# Reading a nanobody interface along a target strand

A glutamate, flanked by two threonines, places a negative charge on a strand of our target, an Lrp/AsnC ligand binding domain-containing protein from Methylophilus. Beside that strand lies a helical patch, and a nanobody is modelled against both. Every structure and outcome here comes from computer prediction, and none from a laboratory measurement.

Target sequence, possibly one domain of the protein: MMTCIMLVNAERQQMATVAETLASLAQVTEVYSVSGQYDLVAVIQVTGPEALSALVTHQLAAISGIVRTETMLSLRSYRKQDLDAMFDIGSS

Starting nanobody: QVKLQESGGGLVQPGGSLRLSCASSVPLSNFDDLGWYRQAPGKQRELVAGIKSGGRLEYADSVKGRFTISRDDAKNTVFLQMNSLTTEDTAVYYCNALQRRGAIIRNYWGQGTQVTVSS

Structure prediction before any mutation:
Amino acid sequence: MMTCIMLVNAERQQMATVAETLASLAQVTEVYSVSGQYDLVAVIQVTGPEALSALVTHQLAAISGIVRTETMLSLRSYRKQDLDAMFDIGSS
Amino acid sequence: QVKLQESGGGLVQPGGSLRLSCASSVPLSNFDDLGWYRQAPGKQRELVAGIKSGGRLEYADSVKGRFTISRDDAKNTVFLQMNSLTTEDTAVYYCNALQRRGAIIRNYWGQGTQVTVSS
Repeated sequence: MMTCIMLVNAERQQMATVAETLASLAQVTEVYSVSGQYDLVAVIQVTGPEALSALVTHQLAAISGIVRTETMLSLRSYRKQDLDAMFDIGSS
Repeated sequence: QVKLQESGGGLVQPGGSLRLSCASSVPLSNFDDLGWYRQAPGKQRELVAGIKSGGRLEYADSVKGRFTISRDDAKNTVFLQMNSLTTEDTAVYYCNALQRRGAIIRNYWGQGTQVTVSS
């Protein structure tokens, strides 16, 4: 499983519907309404780059109200809990 | 910013023709895939025609032989020639462009142009 970050701009009148539709997709774990140049951020789990391409070109294309997306593959994740667990191993 | 602007929609009688245009604010060579989608009332947005990387053309079965996608790189414009129109072709038509750069996929949509086929 690979994590992807998708940045979304949506039509103003369709923002809530786009967010809810994205959140209903099996591959989408979280959707945030954000400040800045993009409107929404979606966290996506896919099996690989081919699955990501298919999601963007097929499933997302069916969602009306999306103006543009930029989807990035996560190369590595760093979590505070993992770092704390590594540090604690030496003292336990 | 990349912008796509559709034009050429309108009201037409069954059997008629329309040509849609999609103007890009950047050269079309910046994109890997170009296409036209449509959304009829109460339906999902679906592919109508596309130009893939390498110049390969794709058409939905429902439009094969009637619609032709083309591009004019000097004008930064993608066209959809629609012939032998029927009421089933009534929809909002959207221009789409996809750019792939390594592990990043960028996807751009126009705002759409209405095509209405009615007697």

Numbering runs sequentially along each chain, without an antibody scheme. At the start, the binder's CDR3 loop and the following Trp109 run along the target strand, pairing backbones with Val67, Thr69, Thr71 and Leu73. The binder's Arg106 forms a salt bridge with target Glu70, while its framework residues Tyr37, Gln44 and Arg45 meet target Ala61, Ala62 and Ile63.

Each round edits the binder and is compared with the template, the best design so far.

## Round 1

What happens with tryptophan in place of Arg106 and arginine in place of Asn107?

Result: Predicted binding is greatly reduced, and the model finds no reliable placement for the binder. In the template, Arg106 pairs with target Glu70, and Asn107 lies against target Val56. Losing the charge pair or crowding the neighbouring position could each be responsible.

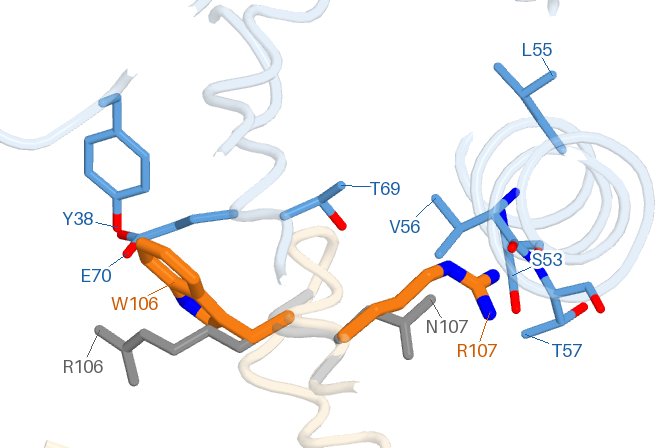
Trp106 and Arg107 laid onto the template's pose near Val56, Thr69 and Glu70, with old side chains gray, new ones orange and target residues blue. Only one of the repeated predictions is pictured each time, with dashes for its possible hydrogen bonds; the description keeps to bonds found in a majority of the models.

## Round 2

How does the binder fare with glutamine in place of Asn107 and valine in place of Tyr108?

Result: Predicted binding is essentially unchanged, so the template stays. Gln107 keeps the backbone hydrogen bond to target Thr69 but leaves Val56. Val108 only grazes target Arg68, where the tyrosine rested. Those side-chain contacts appear dispensable here.

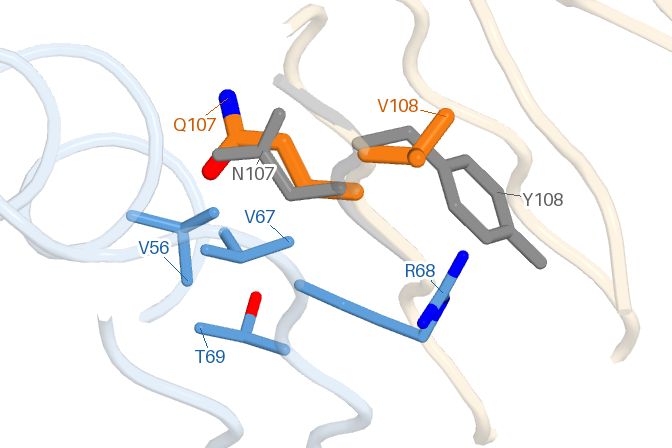
Gln107 and Val108 with target Val56, Val67, Arg68 and Thr69.

## Round 3

What about leucine in place of Ile104?

Result: The edit is expected to hurt badly. Both isomers lie against target Glu70, so the contacts do not explain it. One possibility is that isoleucine, which branches at its beta carbon, better supports an extended backbone.

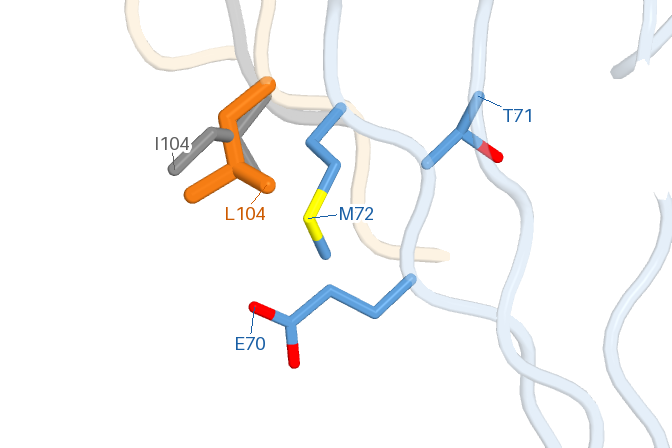
Leucine replacing Ile104 beside target Glu70, Thr71 and Met72.

## Round 4

What follows from tyrosine in place of Leu98 and threonine in place of Ile104?

Result: Predicted binding is improved, and this becomes the template. Leu98 hardly reached the target helix, whereas Tyr98 lies on Val56 and Thr57 and hydrogen-bonds to Ser53. Thr104 stays against target Glu70, keeping the beta branch while adding polarity that may suit a charged neighbour.

The binder's Ile105 also gains target Val56, although its Arg100 loses a hydrogen bond to Ser53 and its Ala103 loses one to Leu73. Neither edit can take sole credit.

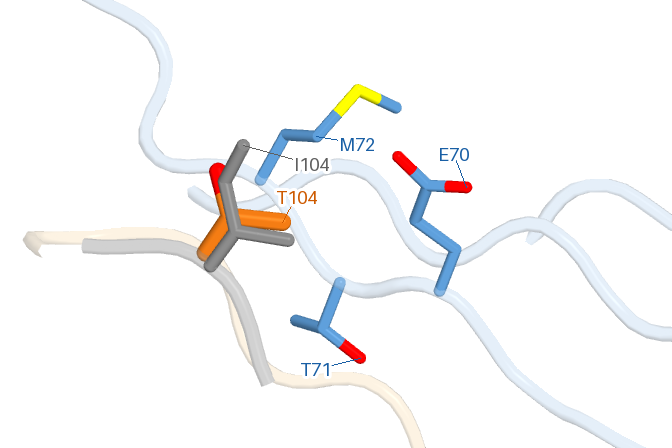
Threonine replacing Ile104 beside target Glu70, Thr71 and Met72.

## Round 5

What does glutamate in place of Tyr98 do?

Result: Predicted binding is improved, and Glu98 is carried forward. It gives up the hydrogen bond to target Ser53 and only brushes Val56 and Thr57, while the binder's Ile105 and Asn107 also leave Val56. The contacts do not account for the gain, but this template evidently does not need the ring.

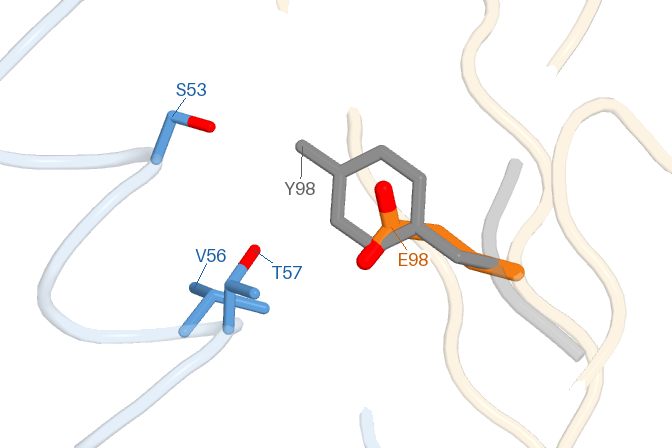
Glutamate replacing Tyr98 near target Ser53, Val56 and Thr57.

## Round 6

How do leucine in place of Ile105 and isoleucine in place of Tyr108 affect the interface?

Result: Predicted binding is sharply reduced, and both edits are dropped. Leu105 keeps the backbone bond to target Thr71 but trades Leu52 for Val56. Ile108 still meets target Arg68, as the binder's first two residues now do, and Ala103 regains its bond to target Leu73. Losing Leu52 may matter, though neither edit is isolated.

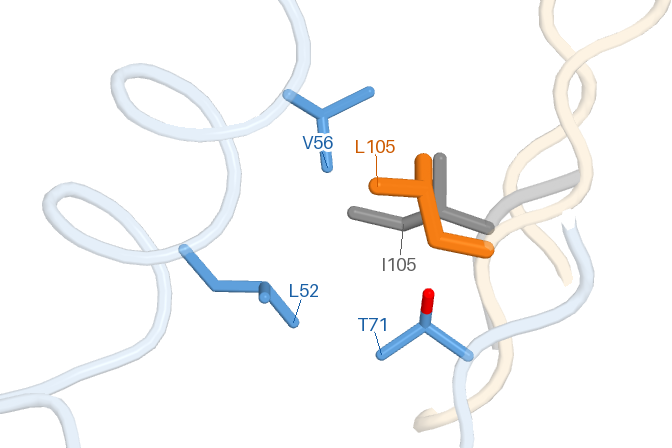
Leucine replacing Ile105 among target Leu52, Val56 and Thr71.

## Round 7

What comes of aspartate in place of Asn30, tyrosine in place of Glu98, glutamate in place of Arg101 and serine in place of Asn107?

Result: Together they are expected to help, and all four enter the template. Asn107 offered only a backbone bond to target Thr69. Ser107 keeps it and adds hydrogen bonds to that threonine's backbone and side chain, plausibly because its short hydroxyl sits close to the strand.

Tyr98 again covers target Val56 and Thr57. The binder's Arg100 recovers its bond to target Ser53, and its Ile105 gains Ser53 and Val56. Positions 30 (in CDR1) and 101 make no lasting contact before or after. The credit belongs to the set.

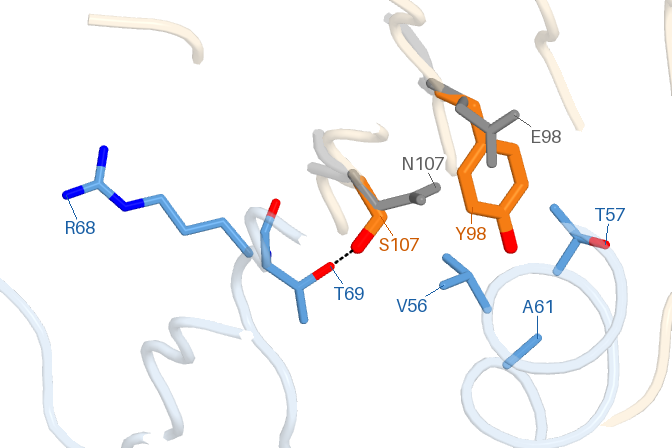
Ser107 and Tyr98 with target Val56, Thr57 and Thr69.

## Round 8

What should we expect from leucine in place of Gln99, tyrosine in place of Arg100, valine in place of Thr104 and asparagine in place of Ser107?

Result: Predicted binding is greatly reduced, so the template stands. Tyr100 lacks the arginine's bond to target Ser53, and Asn107 keeps only the backbone pairing with Thr69. Val104 still meets target Glu70, and position 99 stays off the interface. The lost hydrogen bonds may outweigh a new one from the binder's Tyr98 to the backbone of target Val56.

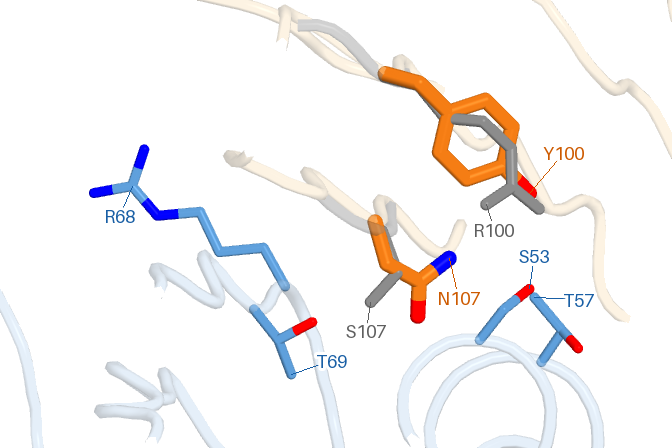
Asn107 and Tyr100 with target Ser53, Thr57 and Thr69.

## Round 9

Where do we land with serine in place of Tyr98, histidine in place of Ala103, isoleucine in place of Thr104 and isoleucine in place of Arg106?

Result: The set is expected to hurt severely and is discarded. His103 bonds to the backbone of target Leu73 and reaches Leu75, and Ile104 adds Met72. However, Ile106 cannot form the salt bridge to target Glu70, Ser98 loses touch with the helix, and the binder's Arg100 and Ile105 lose target Ser53. Gains at the strand's end apparently cannot offset these losses.

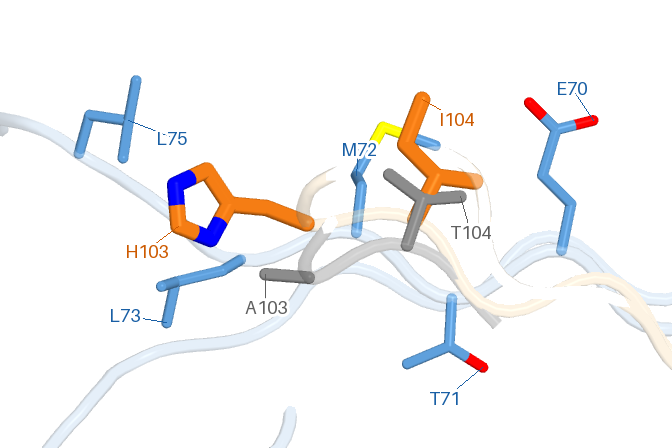
His103 and Ile104 with target Glu70, Met72, Leu73 and Leu75.

## Round 10

What changes with lysine in place of Tyr98, valine in place of Ala103, glycine in place of Arg106 and histidine in place of Tyr108?

Result: Predicted binding is much reduced, and none is kept. Lys98 and His108 retain their predecessors' contacts, and Val103 adds target Pro49. Gly106 loses the salt bridge to target Glu70, and the binder's Ser107 loses its extra bonds to target Thr69. Glycine, which may also loosen the backbone, is a likely suspect.

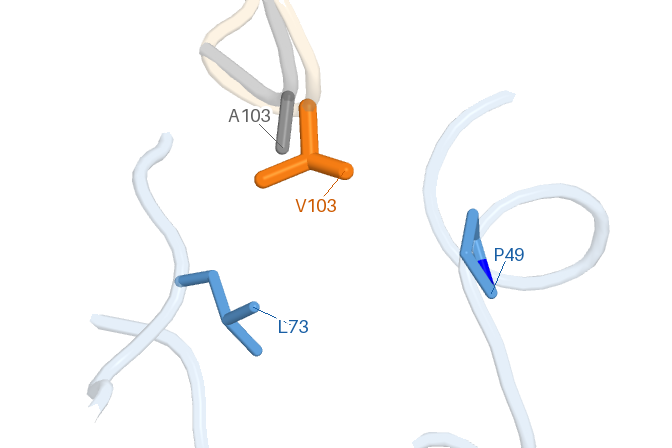
Valine replacing Ala103 near target Pro49 and Leu73.

## Round 11

How does the design respond to valine in place of Ala103, serine in place of Thr104, and asparagine in place of both Ile105 and Arg106?

Result: Predicted binding is reduced, leaving the template as it is. Val103 holds target Leu73, but Ser104 slips off Glu70, Asn105 gives up Ser53 and Val56, and Asn106 forms no salt bridge. New hydrogen bonds from the binder's Tyr98 and Tyr108 come with losses at its Arg100 and Ser107. These small polar side chains probably cover the site less well.

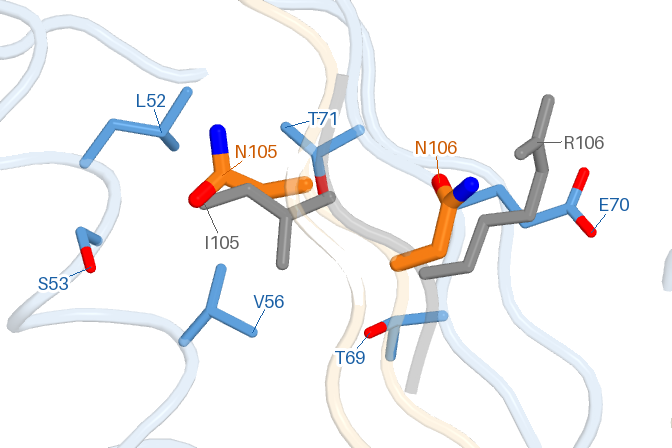
Asn105 and Asn106 with target Leu52, Ser53, Val56 and Glu70.

## Round 12

What is the effect of proline in place of Tyr108?

Result: Predicted binding is greatly reduced, so tyrosine stays. Pro108 scarcely touches target Arg68, and the binder's Arg100 and Ile105 lose contacts with the helix. Valine also gave up Arg68 in round 2 without evident cost, so proline's constrained backbone is the likelier problem.

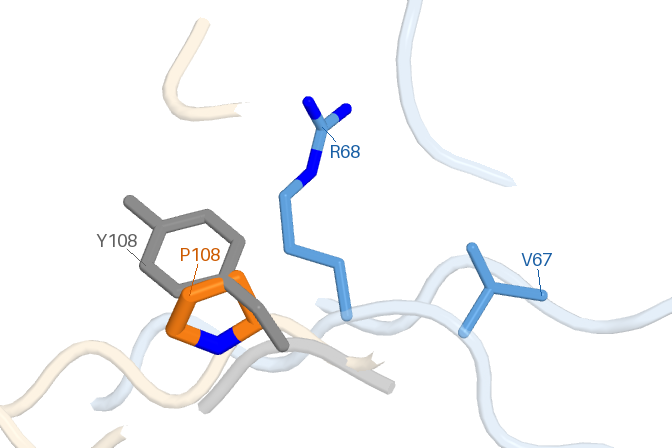
Proline replacing Tyr108 beside target Val67 and Arg68.

## Round 13

And arginine in place of Ser107?

Result: This is expected to hurt greatly, and no dependable pose emerges. Serine hydrogen-bonds closely with target Thr69, where a long, charged side chain may not fit between strand and helix. Arginine here could also explain round 1.

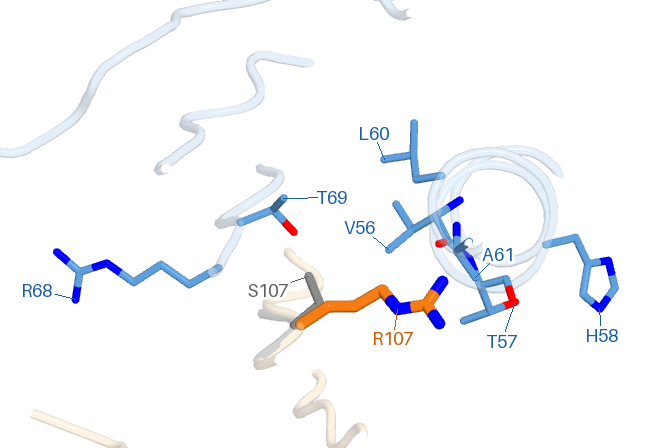
Arginine replacing Ser107, laid onto the template's pose near target Val56, Leu60 and Thr69.

## Round 14

What do tyrosine in place of Arg100 and histidine in place of Ile105 bring?

Result: Predicted binding is reduced, and the pair is set aside. Tyr100 merely skims target Ser53, where arginine made a hydrogen bond. His105 keeps target Leu52 and Thr71 but loses Ser53 and Val56, and the binder's Ser107 loses its extra bonds. A flat, polar ring may suit this largely nonpolar patch poorly.

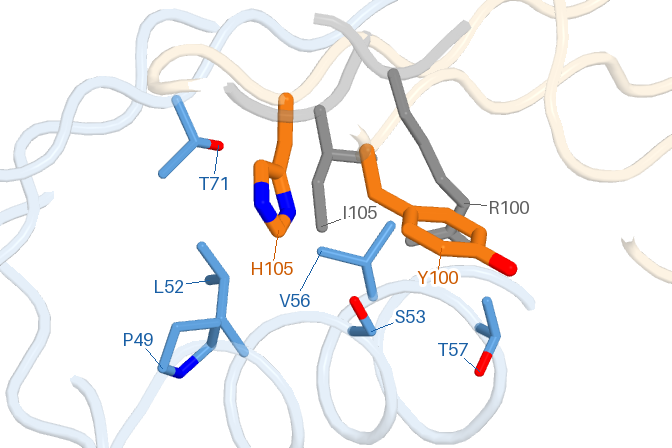
His105 and Tyr100 with target Leu52, Ser53, Val56 and Thr71.

## Round 15

What happens with asparagine in place of Arg106?

Result: Predicted binding is reduced, so arginine remains. Short, neutral Asn106 hardly reaches target Glu70, and the salt bridge goes. The binder's Ser107 also loses its extra bonds to target Thr69, though its Tyr98 gains one to Ser53. This single edit suggests that the charge pair helps seat the neighbouring strand.

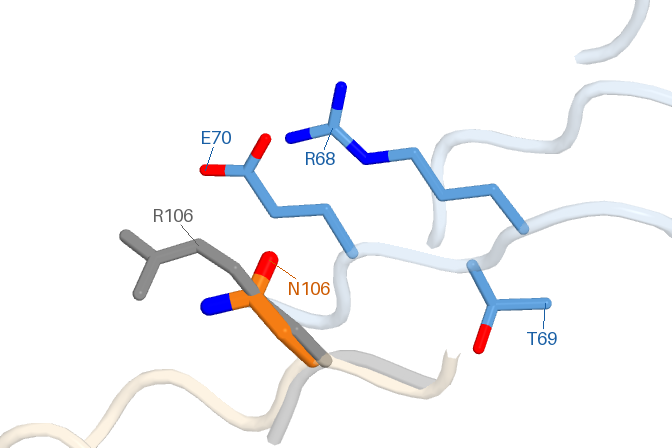
Asparagine replacing Arg106 near target Arg68, Thr69 and Glu70.

## Round 16

How does proline in place of Ile105 fare?

Result: It is expected to hurt heavily and is not kept. Pro105 retains target Leu52 and a backbone bond with Thr71 but loses Ser53 and Val56, while the binder's Ser107 loses its extra bonds. Proline has no amide hydrogen and less reach, which probably compromises both pairing and packing.

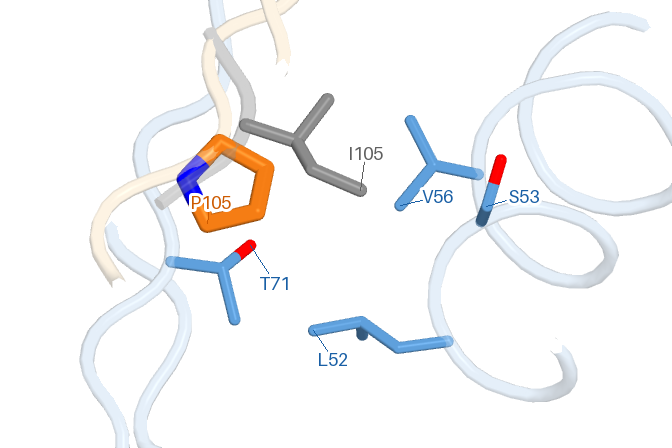
Proline replacing Ile105 among target Leu52, Ser53, Val56 and Thr71.

## Round 17

What follows from isoleucine in place of Tyr98, tyrosine in place of Arg100, isoleucine in place of Thr104 and asparagine in place of Ser107?

Result: Predicted binding is sharply reduced, and the template holds. Ile98 keeps target Thr57 but loses Val56, and Asn107 exchanges serine's extra bonds to Thr69 for one to the Val56 backbone. Ile104 still meets target Glu70. Tyr100 does hydrogen-bond to target Ser53, so that bond alone seems insufficient.

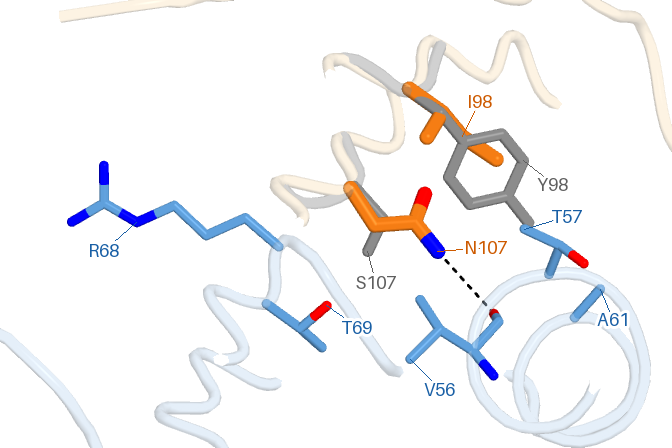
Asn107 and Ile98 with target Val56, Thr57 and Thr69.

## Round 18

What about tyrosine in place of Arg100, arginine in place of Glu101, valine in place of Thr104 and asparagine in place of Ser107?

Result: Predicted binding is reduced, and the edits are dropped. As in round 8, Tyr100 loses target Ser53, Asn107 loses the extra bonds to Thr69, and Val104 stays on Glu70. Position 101 remains clear of the target, and the contacts do not explain why this loss is milder.

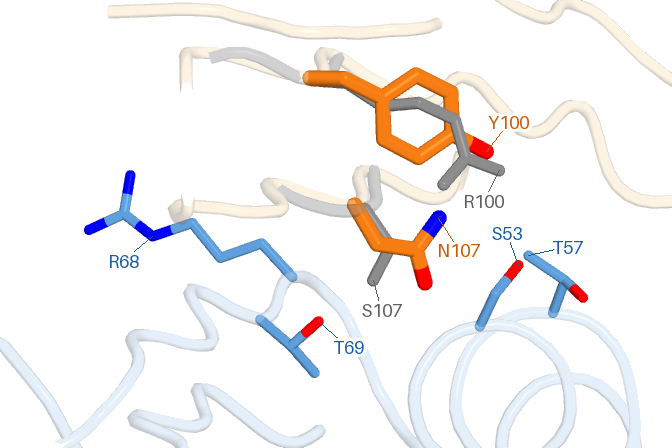
Asn107 and Tyr100 near target Ser53, Thr57, Arg68 and Thr69.

## What this target wants

The best design is the template from round 7, carrying Asp30, Tyr98, Glu101, Thr104 and Ser107. Its interface is confidently modelled, and its predicted binding is greatly improved over the start.

Final nanobody: QVKLQESGGGLVQPGGSLRLSCASSVPLSDFDDLGWYRQAPGKQRELVAGIKSGGRLEYADSVKGRFTISRDDAKNTVFLQMNSLTTEDTAVYYCNAYQREGATIRSYWGQGTQVTVSS

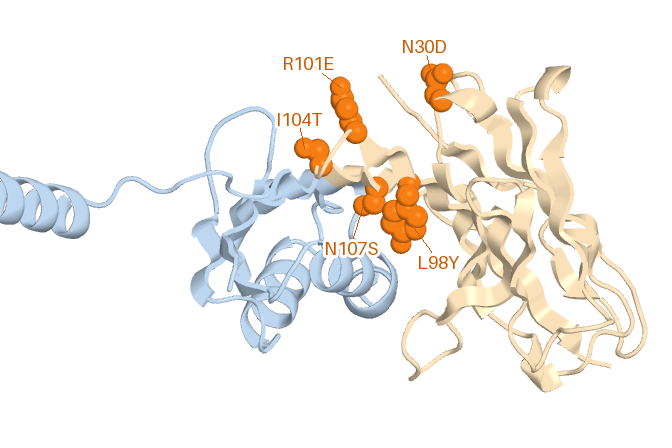
The final complex, with the target pale blue, the binder pale orange and side chains that differ from the start as orange spheres.

The predictions favor a CDR3 that pairs along the target strand, with the binder's Ile105, Ser107 and Trp109 facing target Thr71, Thr69 and Val67. They favor branched, nonpolar isoleucine at 105 against target Leu52 and Val56, positive arginine at 106 for Glu70, and a small hydroxyl at 107 for Thr69. Threonine at 104 and arginine at 100 accompany the best result, though neither is tested alone.

Binder position 98 is less settled: tyrosine covers the helix in the best design, yet glutamate does better in an earlier template. The framework contacts around target Ala61 and Ala62 persist but are never edited.

The predictions argue against leucine at binder position 104, proline at 105 or 108, arginine at 107, and giving up the charge at 106. Extra contacts at the edges do not rescue designs that disturb this central stretch.